# A nanobody against the UPF0125 protein DEO98_04195

The surface covered by this nanobody ran from a loop near the target's N-terminus, across its strands and a second loop, to a helical patch bearing acidic side chains. The target was the UPF0125 protein DEO98_04195 from Legionellales, possibly a single domain of it. All structures and outcomes here were computed, with each predicted complex judged at its interface, and none was measured.

Target sequence: MHFVCALRNSMVKIEIAYVAQNQAYFYQILELPVNTTVEQALELSDIYCNFPETKTLTVGIFAKAVSRTQLLVTGDRIELYRPLTLNPKDRRKLLSKSSKKA

Starting nanobody: QVQLQESGGGLVQAGGSLRLSCAASGNTSGIALMGWYRQAPGKEREFVAGIFRSGSTTYADSVKGRFTISRDNAKNTVYLQMNSLKPEDTAVYYCAVAVRRRDGTYLREYYWGQGTQVTVSS

Predicted complex (target, then binder):
């Protein structure tokens, strides 16, 4: 098995999560080189192919909006937010539910 | 499968330059990330530089500003221009590619070249 796990000091392990308008759930774990940005991770992932609308959405890590140029660290979970379909109460419920299930 | 062939390694004095090349062949349509890694004697293999399908790049902190990665899309070839070389850059340099799988696993398969020796003398 020729995985990047032998490169632990040179790689970061991150998650990408998105809930689409039809409630489909996208989730992917990636192992990436150090100094990889949020946008680079999204481009490497399957999310733009499966959910093209995410190219223009706000991105966040742990419920805080971040620049797509932010560098990733191991443990980061990139989230894509659809601002037009959730009010603050519904968004808070979604994040709290996800946190309790984790 | 993807086959990788590195070239361009050699012996150079500190402060000098080298340019590495890596040609990818075989089933190259899924390549999403091409890059360079290195392994010095007695050390773990470490990331050096990568270039994504979009053309964006990333570098290890130790080489940023001195090394430049680039790609010829028509040839599926990646290059590493190494300037201001230091003795601590001495290593076997490996080309690697990450390939997007279609089967829904969301894991990247990495394919590796055989390596090319770079030796920087003081």

Residues are numbered sequentially along each chain, not by an antibody scheme. At the start, the nanobody's framework lay against the target's Leu7, Arg8 and Ser10, and CDR2 followed the target from Val34 to Glu43. CDR1 touched the target's Pro33 and Leu44, while CDR3 reached its Met11, Leu44 and Asp46. Every swap was made in the binder, and each variant was compared with the parent, the best design up to that point.

1. Following R100N, the complex showed impaired predicted binding. Arg100 in CDR3 had formed a salt bridge with the target's Asp46 and a hydrogen bond to the backbone of its Leu44. The shorter, neutral asparagine only grazed those residues, so it probably gave up arginine's interactions without supplying any of its own. The parent was kept.

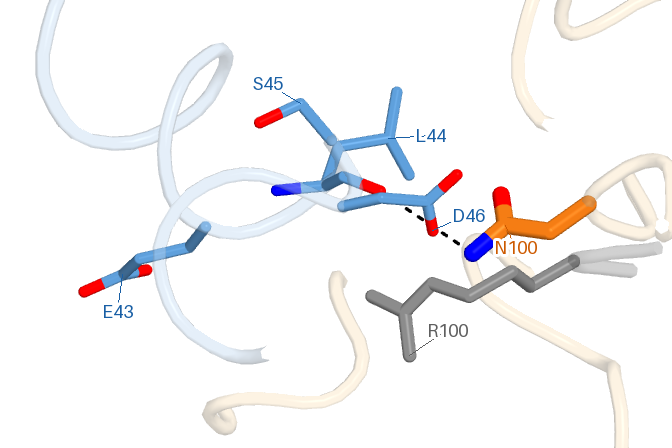
R100N beside target Glu43, Leu44, Ser45 and Asp46, with the old side chain gray, the new one orange and the target's residues blue. The close-ups each come from a single predicted structure, whose polar contacts are dashed; the text follows the consensus of the predictions, so the two can differ.

2. Carrying S54D, the binder was predicted to attach less firmly. Ser54 in CDR2 had hydrogen-bonded to the target's Glu43. Aspartate put a negative charge next to that glutamate, and repulsion between the two was the likely cost. The swap was dropped.

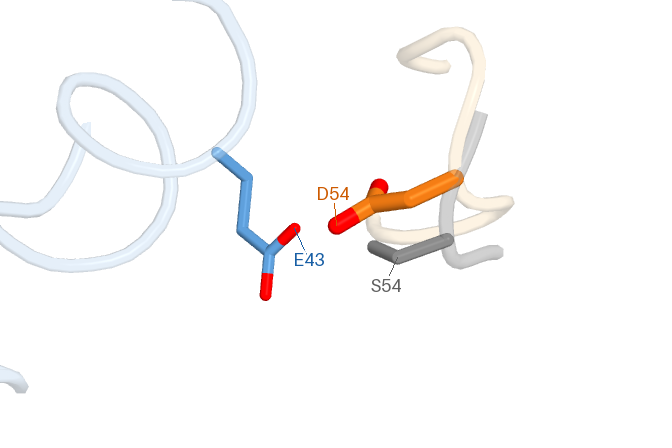
S54D beside target Glu43.

3. Under the T58V variant, the modelled interaction was favored. Thr58 in CDR2 had hydrogen-bonded to the backbone of the target's Val34 and Asn35, whereas valine packed against its Pro33 and Asn35. Binder Phe47 also gained contact with target Val34, and binder Tyr106 with target Ile29. Valine has nearly threonine's shape, with a methyl in place of the hydroxyl, which suggested that nonpolar packing served this spot better than hydrogen bonding. This variant became the parent.

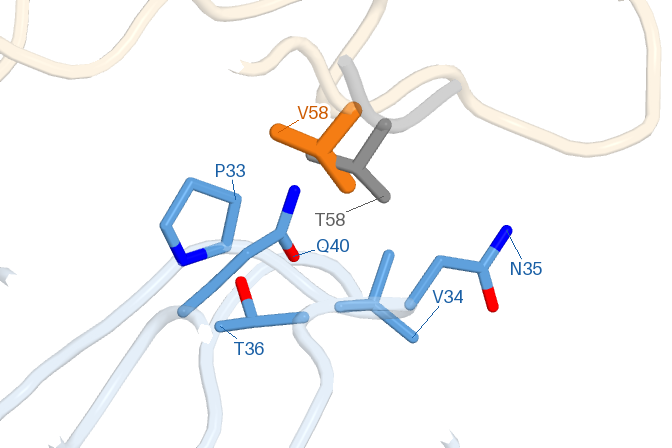
T58V among target Pro33, Val34, Asn35, Thr36 and Gln40.

4. With G104H made, predicted binding was essentially untouched. Gly104 in CDR3 had only brushed the target's Gln28, and histidine did no more. The contact between binder Phe47 and target Val34 disappeared at no evident cost. The parent stayed.

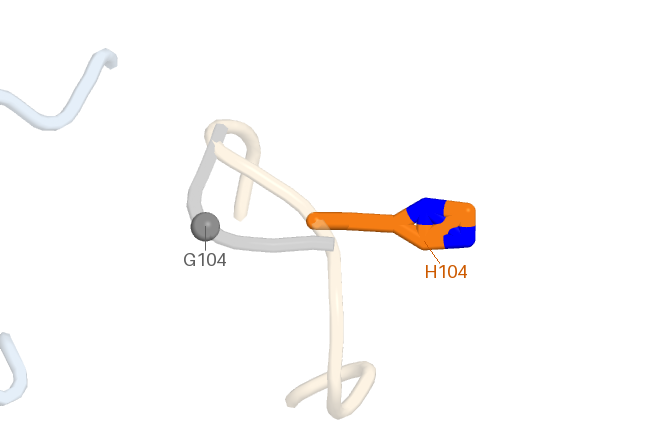
G104H, with no target residue near enough to be drawn.

5. Following G104T, the complex showed about the same computed binding. Threonine likewise stayed at the margin of target Gln28. Binder Leu107 and Arg108 gained contacts with target Glu31 and Leu44 respectively, while binder Phe47 and Phe52 lost theirs with target Val34 and Thr36. Position 104 seemed too peripheral for its side chain to matter much, and glycine was retained.

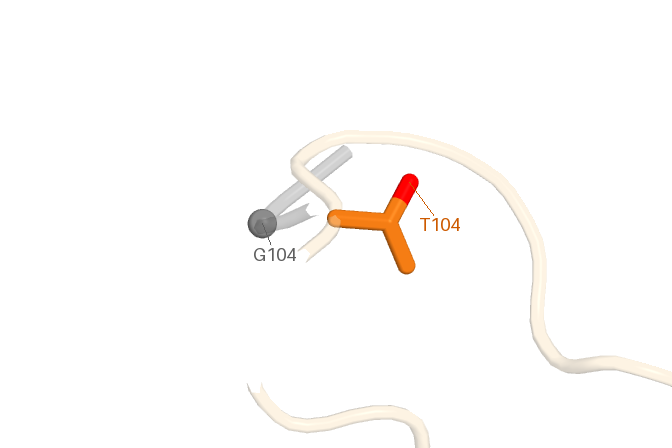
G104T, with no target residue within drawing range.

6. Carrying S56H, the binder was expected to attach far less firmly. Ser56 in CDR2 had hydrogen-bonded to the target's Gln40, and with histidine there the complex had no reliable predicted arrangement. A plausible reading was that the ring could not fit where a small hydroxyl had approached the helix. The swap was discarded.

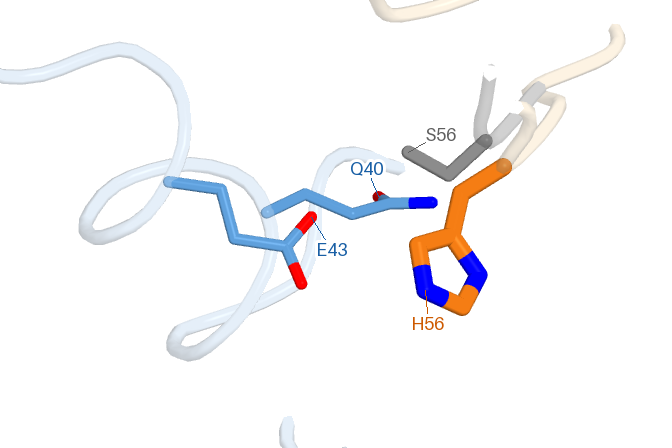
S56H near target Gln40 and Glu43.

7. Under the V58K variant, the predicted interaction was strongly disfavored. Val58 had sat against the target's Pro33 and Asn35, but the lysine variant could not be placed on the target with confidence. Both threonine and valine had been accommodated, so lysine's length, its charge or both were the likely trouble. Valine remained.

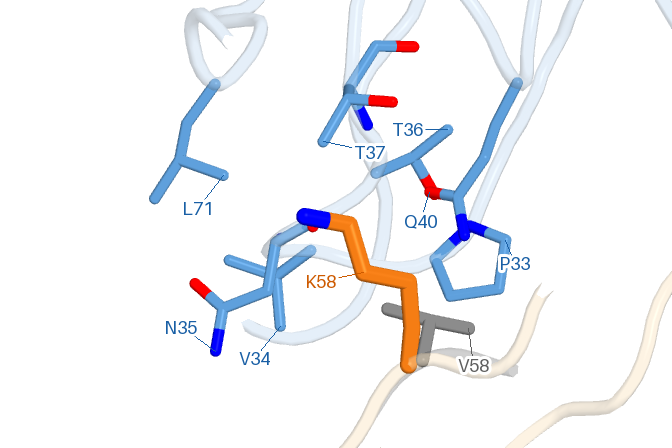
V58K laid onto the parent's pose, with target Pro33 through Thr37, Gln40 and Leu71.

8. With A32G made, modelled binding was improved. Ala32 in CDR1 had packed against the target's Leu44, which glycine scarcely reached, and binder Phe47 lost its contact with target Val34. These contacts did not explain the gain, although removing the methyl might have let the loop or its neighbors settle more comfortably. This variant became the parent.

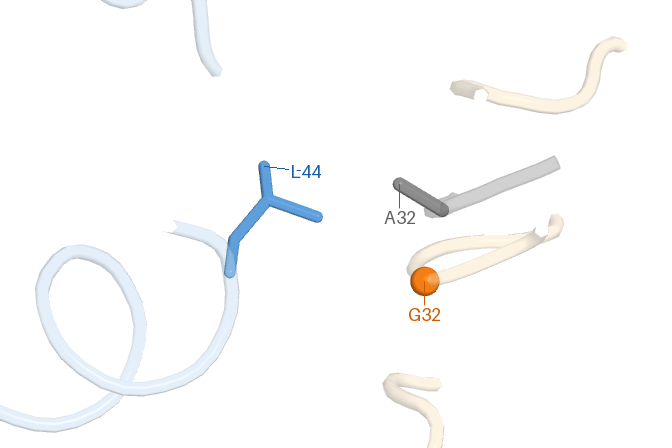
A32G beside target Leu44.

9. Following F52V, the complex showed severely impaired predicted binding. Phe52 in CDR2 had laid its ring against the target's Gln40 and Leu44, and with valine no dependable binding arrangement emerged. Valine is also hydrophobic, but it was probably too small to span that face of the helix. The parent was kept.

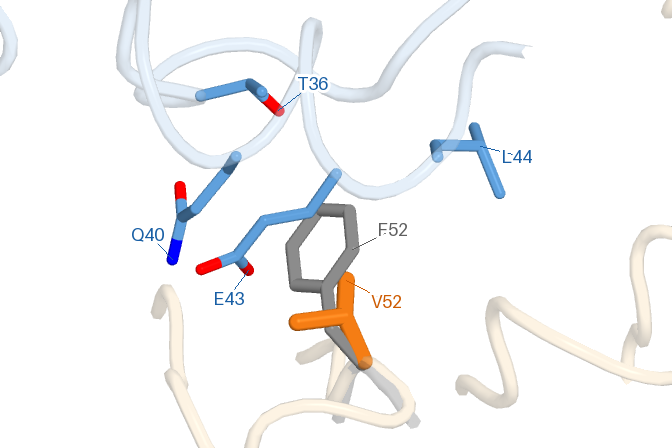
F52V laid onto the parent's pose, with target Thr36, Gln40, Glu43 and Leu44.

10. Carrying F52Q, the binder was again predicted to attach far less firmly. Glutamine offered more reach than valine, yet this variant also lacked a trustworthy pose. Together, the swaps suggested that target Gln40 and Leu44 needed the broad, nonpolar surface of a ring. Phe52 stayed.

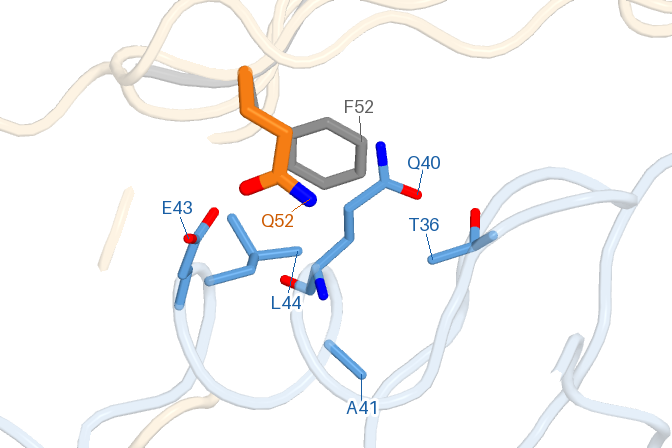
F52Q laid onto the parent's pose, with target Thr36, Gln40, Ala41, Glu43 and Leu44.

11. Under the Y110V variant, the computed interaction was disfavored. Tyr110 in CDR3 had packed on the target's Met11 and hydrogen-bonded to the backbone of its Glu31, while valine made no lasting contact. In the binder's framework, Glu44 traded its salt bridge with target Arg8 for packing on target Ala6, and Arg45 left target Leu7. A new hydrogen bond from binder Arg53 to the backbone of target Leu44 evidently did not compensate. The swap was dropped.

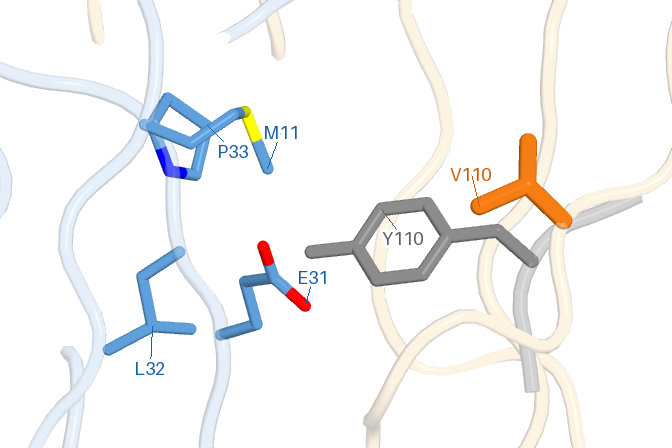
Y110V near target Met11, Glu31, Leu32 and Pro33.

12. With R100V and Y110I made together, predicted binding was compromised. Val100 packed on target Leu44 in place of arginine's salt bridge with Asp46, and Ile110 touched target Phe3 instead of Met11 and Glu31. The binder shifted on the target, again gaining the Arg53 hydrogen bond and losing its salt bridge to target Arg8. The swaps could not be judged separately, though the result agreed with the earlier cost of removing Tyr110. Neither was kept.

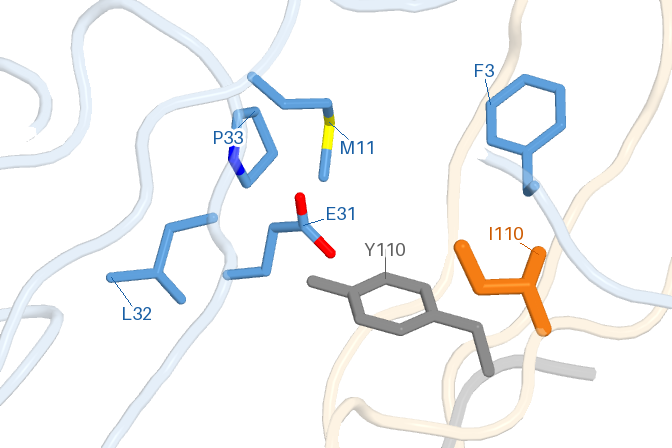
Y110I with target Phe3, Met11, Glu31, Leu32 and Pro33.

13. Following G30S and R108Q, the complex showed roughly unchanged modelled binding. Binder position 30, in CDR1, had no persistent target contact before or after. Arg108 in CDR3 had bonded to the backbone of target Leu44 and formed a salt bridge with Asp46, whereas glutamine only skimmed target Ile29 through Glu31 and Leu44. Binder Tyr110 gained packing on target Glu31, and the salt bridge to target Arg8 was lost. Arg108 thus appeared replaceable, but the parent stayed.

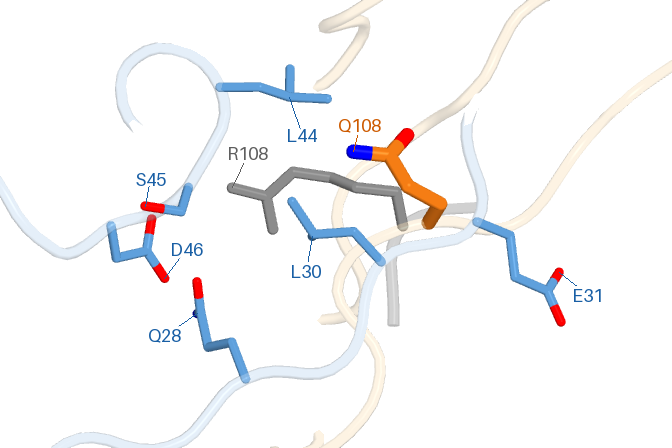
R108Q with target Gln28, Leu30, Glu31, Leu44, Ser45 and Asp46.

14. Carrying R100L and R108T, the binder was predicted to attach more firmly. Both arginines had formed salt bridges with the target's Asp46. Now Leu100 packed on target Leu44, Thr108 hydrogen-bonded to the backbone of target Glu31, and binder Arg102 took over the pairing with Asp46. Binder Arg53 also bonded to the backbone of target Leu44 and binder Thr105 packed on target Ile29, while binder Ser54 let go of target Glu43. CDR3 seemed to have exchanged redundant charge for a closer fit along the strand and helix, although neither swap could be credited alone. This variant became the parent.

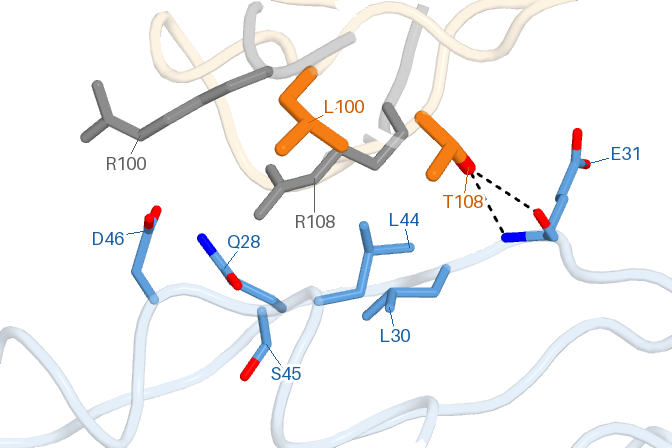
R108T and R100L with target Gln28, Leu30, Glu31, Leu44, Ser45 and Asp46.

15. Under the Y106F variant, the predicted interaction was largely unaffected. Tyr106 in CDR3 had packed against the target's Ile29, and phenylalanine did the same, so the hydroxyl apparently added little. The parent kept its tyrosine.

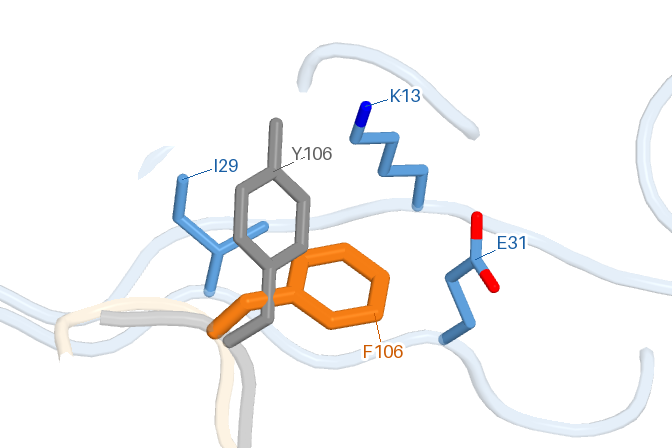
Y106F near target Lys13, Ile29 and Glu31.

16. With T108V made, computed binding was compromised. Valine packed on the target's Leu30 but could not make threonine's hydrogen bond to the backbone of target Glu31, and the return of the bond between binder Ser54 and target Glu43 did not offset this. The same hydroxyl-to-methyl exchange had helped at position 58. Here, in this parent, the hydroxyl seemed worth more, perhaps because it satisfied a backbone group on the target's strand. Thr108 stayed.

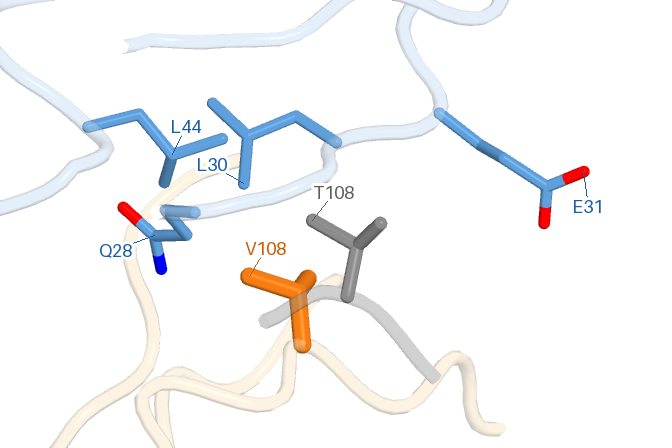
T108V with target Gln28, Leu30, Glu31 and Leu44.

17. Following R102L, the complex showed about the same predicted binding. Arg102 in CDR3 had both packed against the target's Asp46 and formed a salt bridge with it, and leucine kept only the packing. The charge pair therefore seemed to contribute little, as is common for salt bridges open to water. The parent was retained.

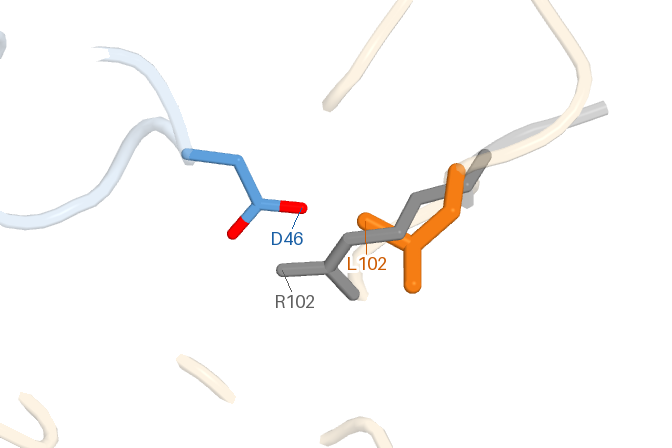
R102L beside target Asp46.

18. Carrying L33R and Y59Q, the binder was expected to attach far less firmly. Leu33 in CDR1 had packed on the target's Pro33, and Tyr59 in CDR2 had hydrogen-bonded through its backbone to target Asn35. The variant yielded no credible pose. A long, charged arginine may have suited the proline poorly, or losing the tyrosine ring may have unsettled CDR2, but the two could not be told apart. Both swaps were discarded.

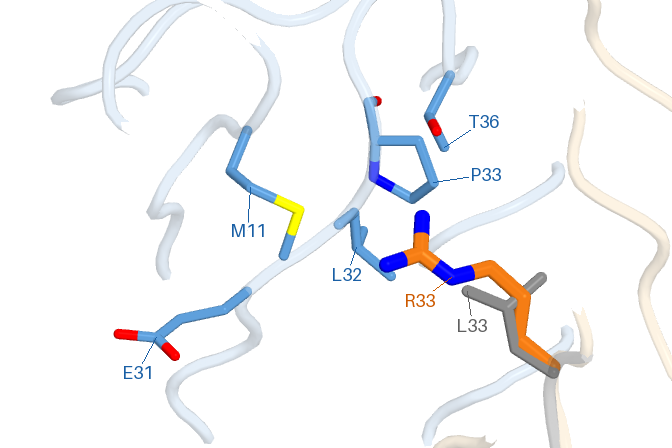
L33R laid onto the parent's pose, with target Met11, Glu31, Leu32, Pro33 and Thr36.

The best design overall was variant 14, which carried A32G, T58V, R100L and R108T. Its predicted binding was far better than the starting nanobody's, and its interface was modelled with confidence.

Final nanobody: QVQLQESGGGLVQAGGSLRLSCAASGNTSGIGLMGWYRQAPGKEREFVAGIFRSGSTVYADSVKGRFTISRDNAKNTVYLQMNSLKPEDTAVYYCAVAVLRRDGTYLTEYYWGQGTQVTVSS

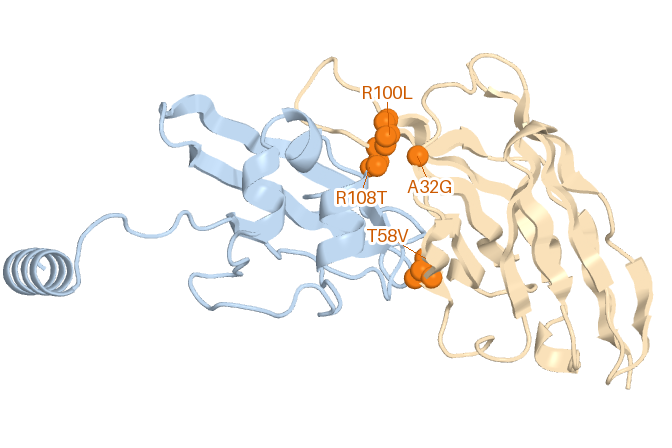
The whole final complex, with the target pale blue, the binder pale orange and the side chains that differ from the start as orange spheres.

On the target's helical patch, the predictions favored an aromatic ring at binder position 52 against Gln40 and Leu44, and a small hydrogen-bonding residue at 56 facing Gln40. Near the target's Pro33 and Asn35 they favored a compact, nonpolar side chain at binder position 58, with Leu33 and Tyr59 best left in place. Glycine was preferred to alanine at binder position 32, for reasons the contacts left unclear.

Along the target's strand, they favored a CDR3 whose Thr105 and Leu107 paired backbone to backbone with target Ile29, with threonine at 108 and tyrosine at 110 bonding to the backbone of target Glu31. Leucine at binder position 100, covering target Leu44, was favored in combination with that threonine. The framework's Arg45, Phe47 and Trp112 covered the target's Leu7 and Ser10, but were never varied. Binder positions 102, 104 and 106 tolerated the swaps tried, and a salt bridge to target Asp46 appeared optional in the final design.

The predictions argued against a negative charge at binder position 54 beside target Glu43, bulk at 56, a long charged side chain at 58, asparagine at 100, valine in place of Thr108, and removal of the ring at 52 or 110.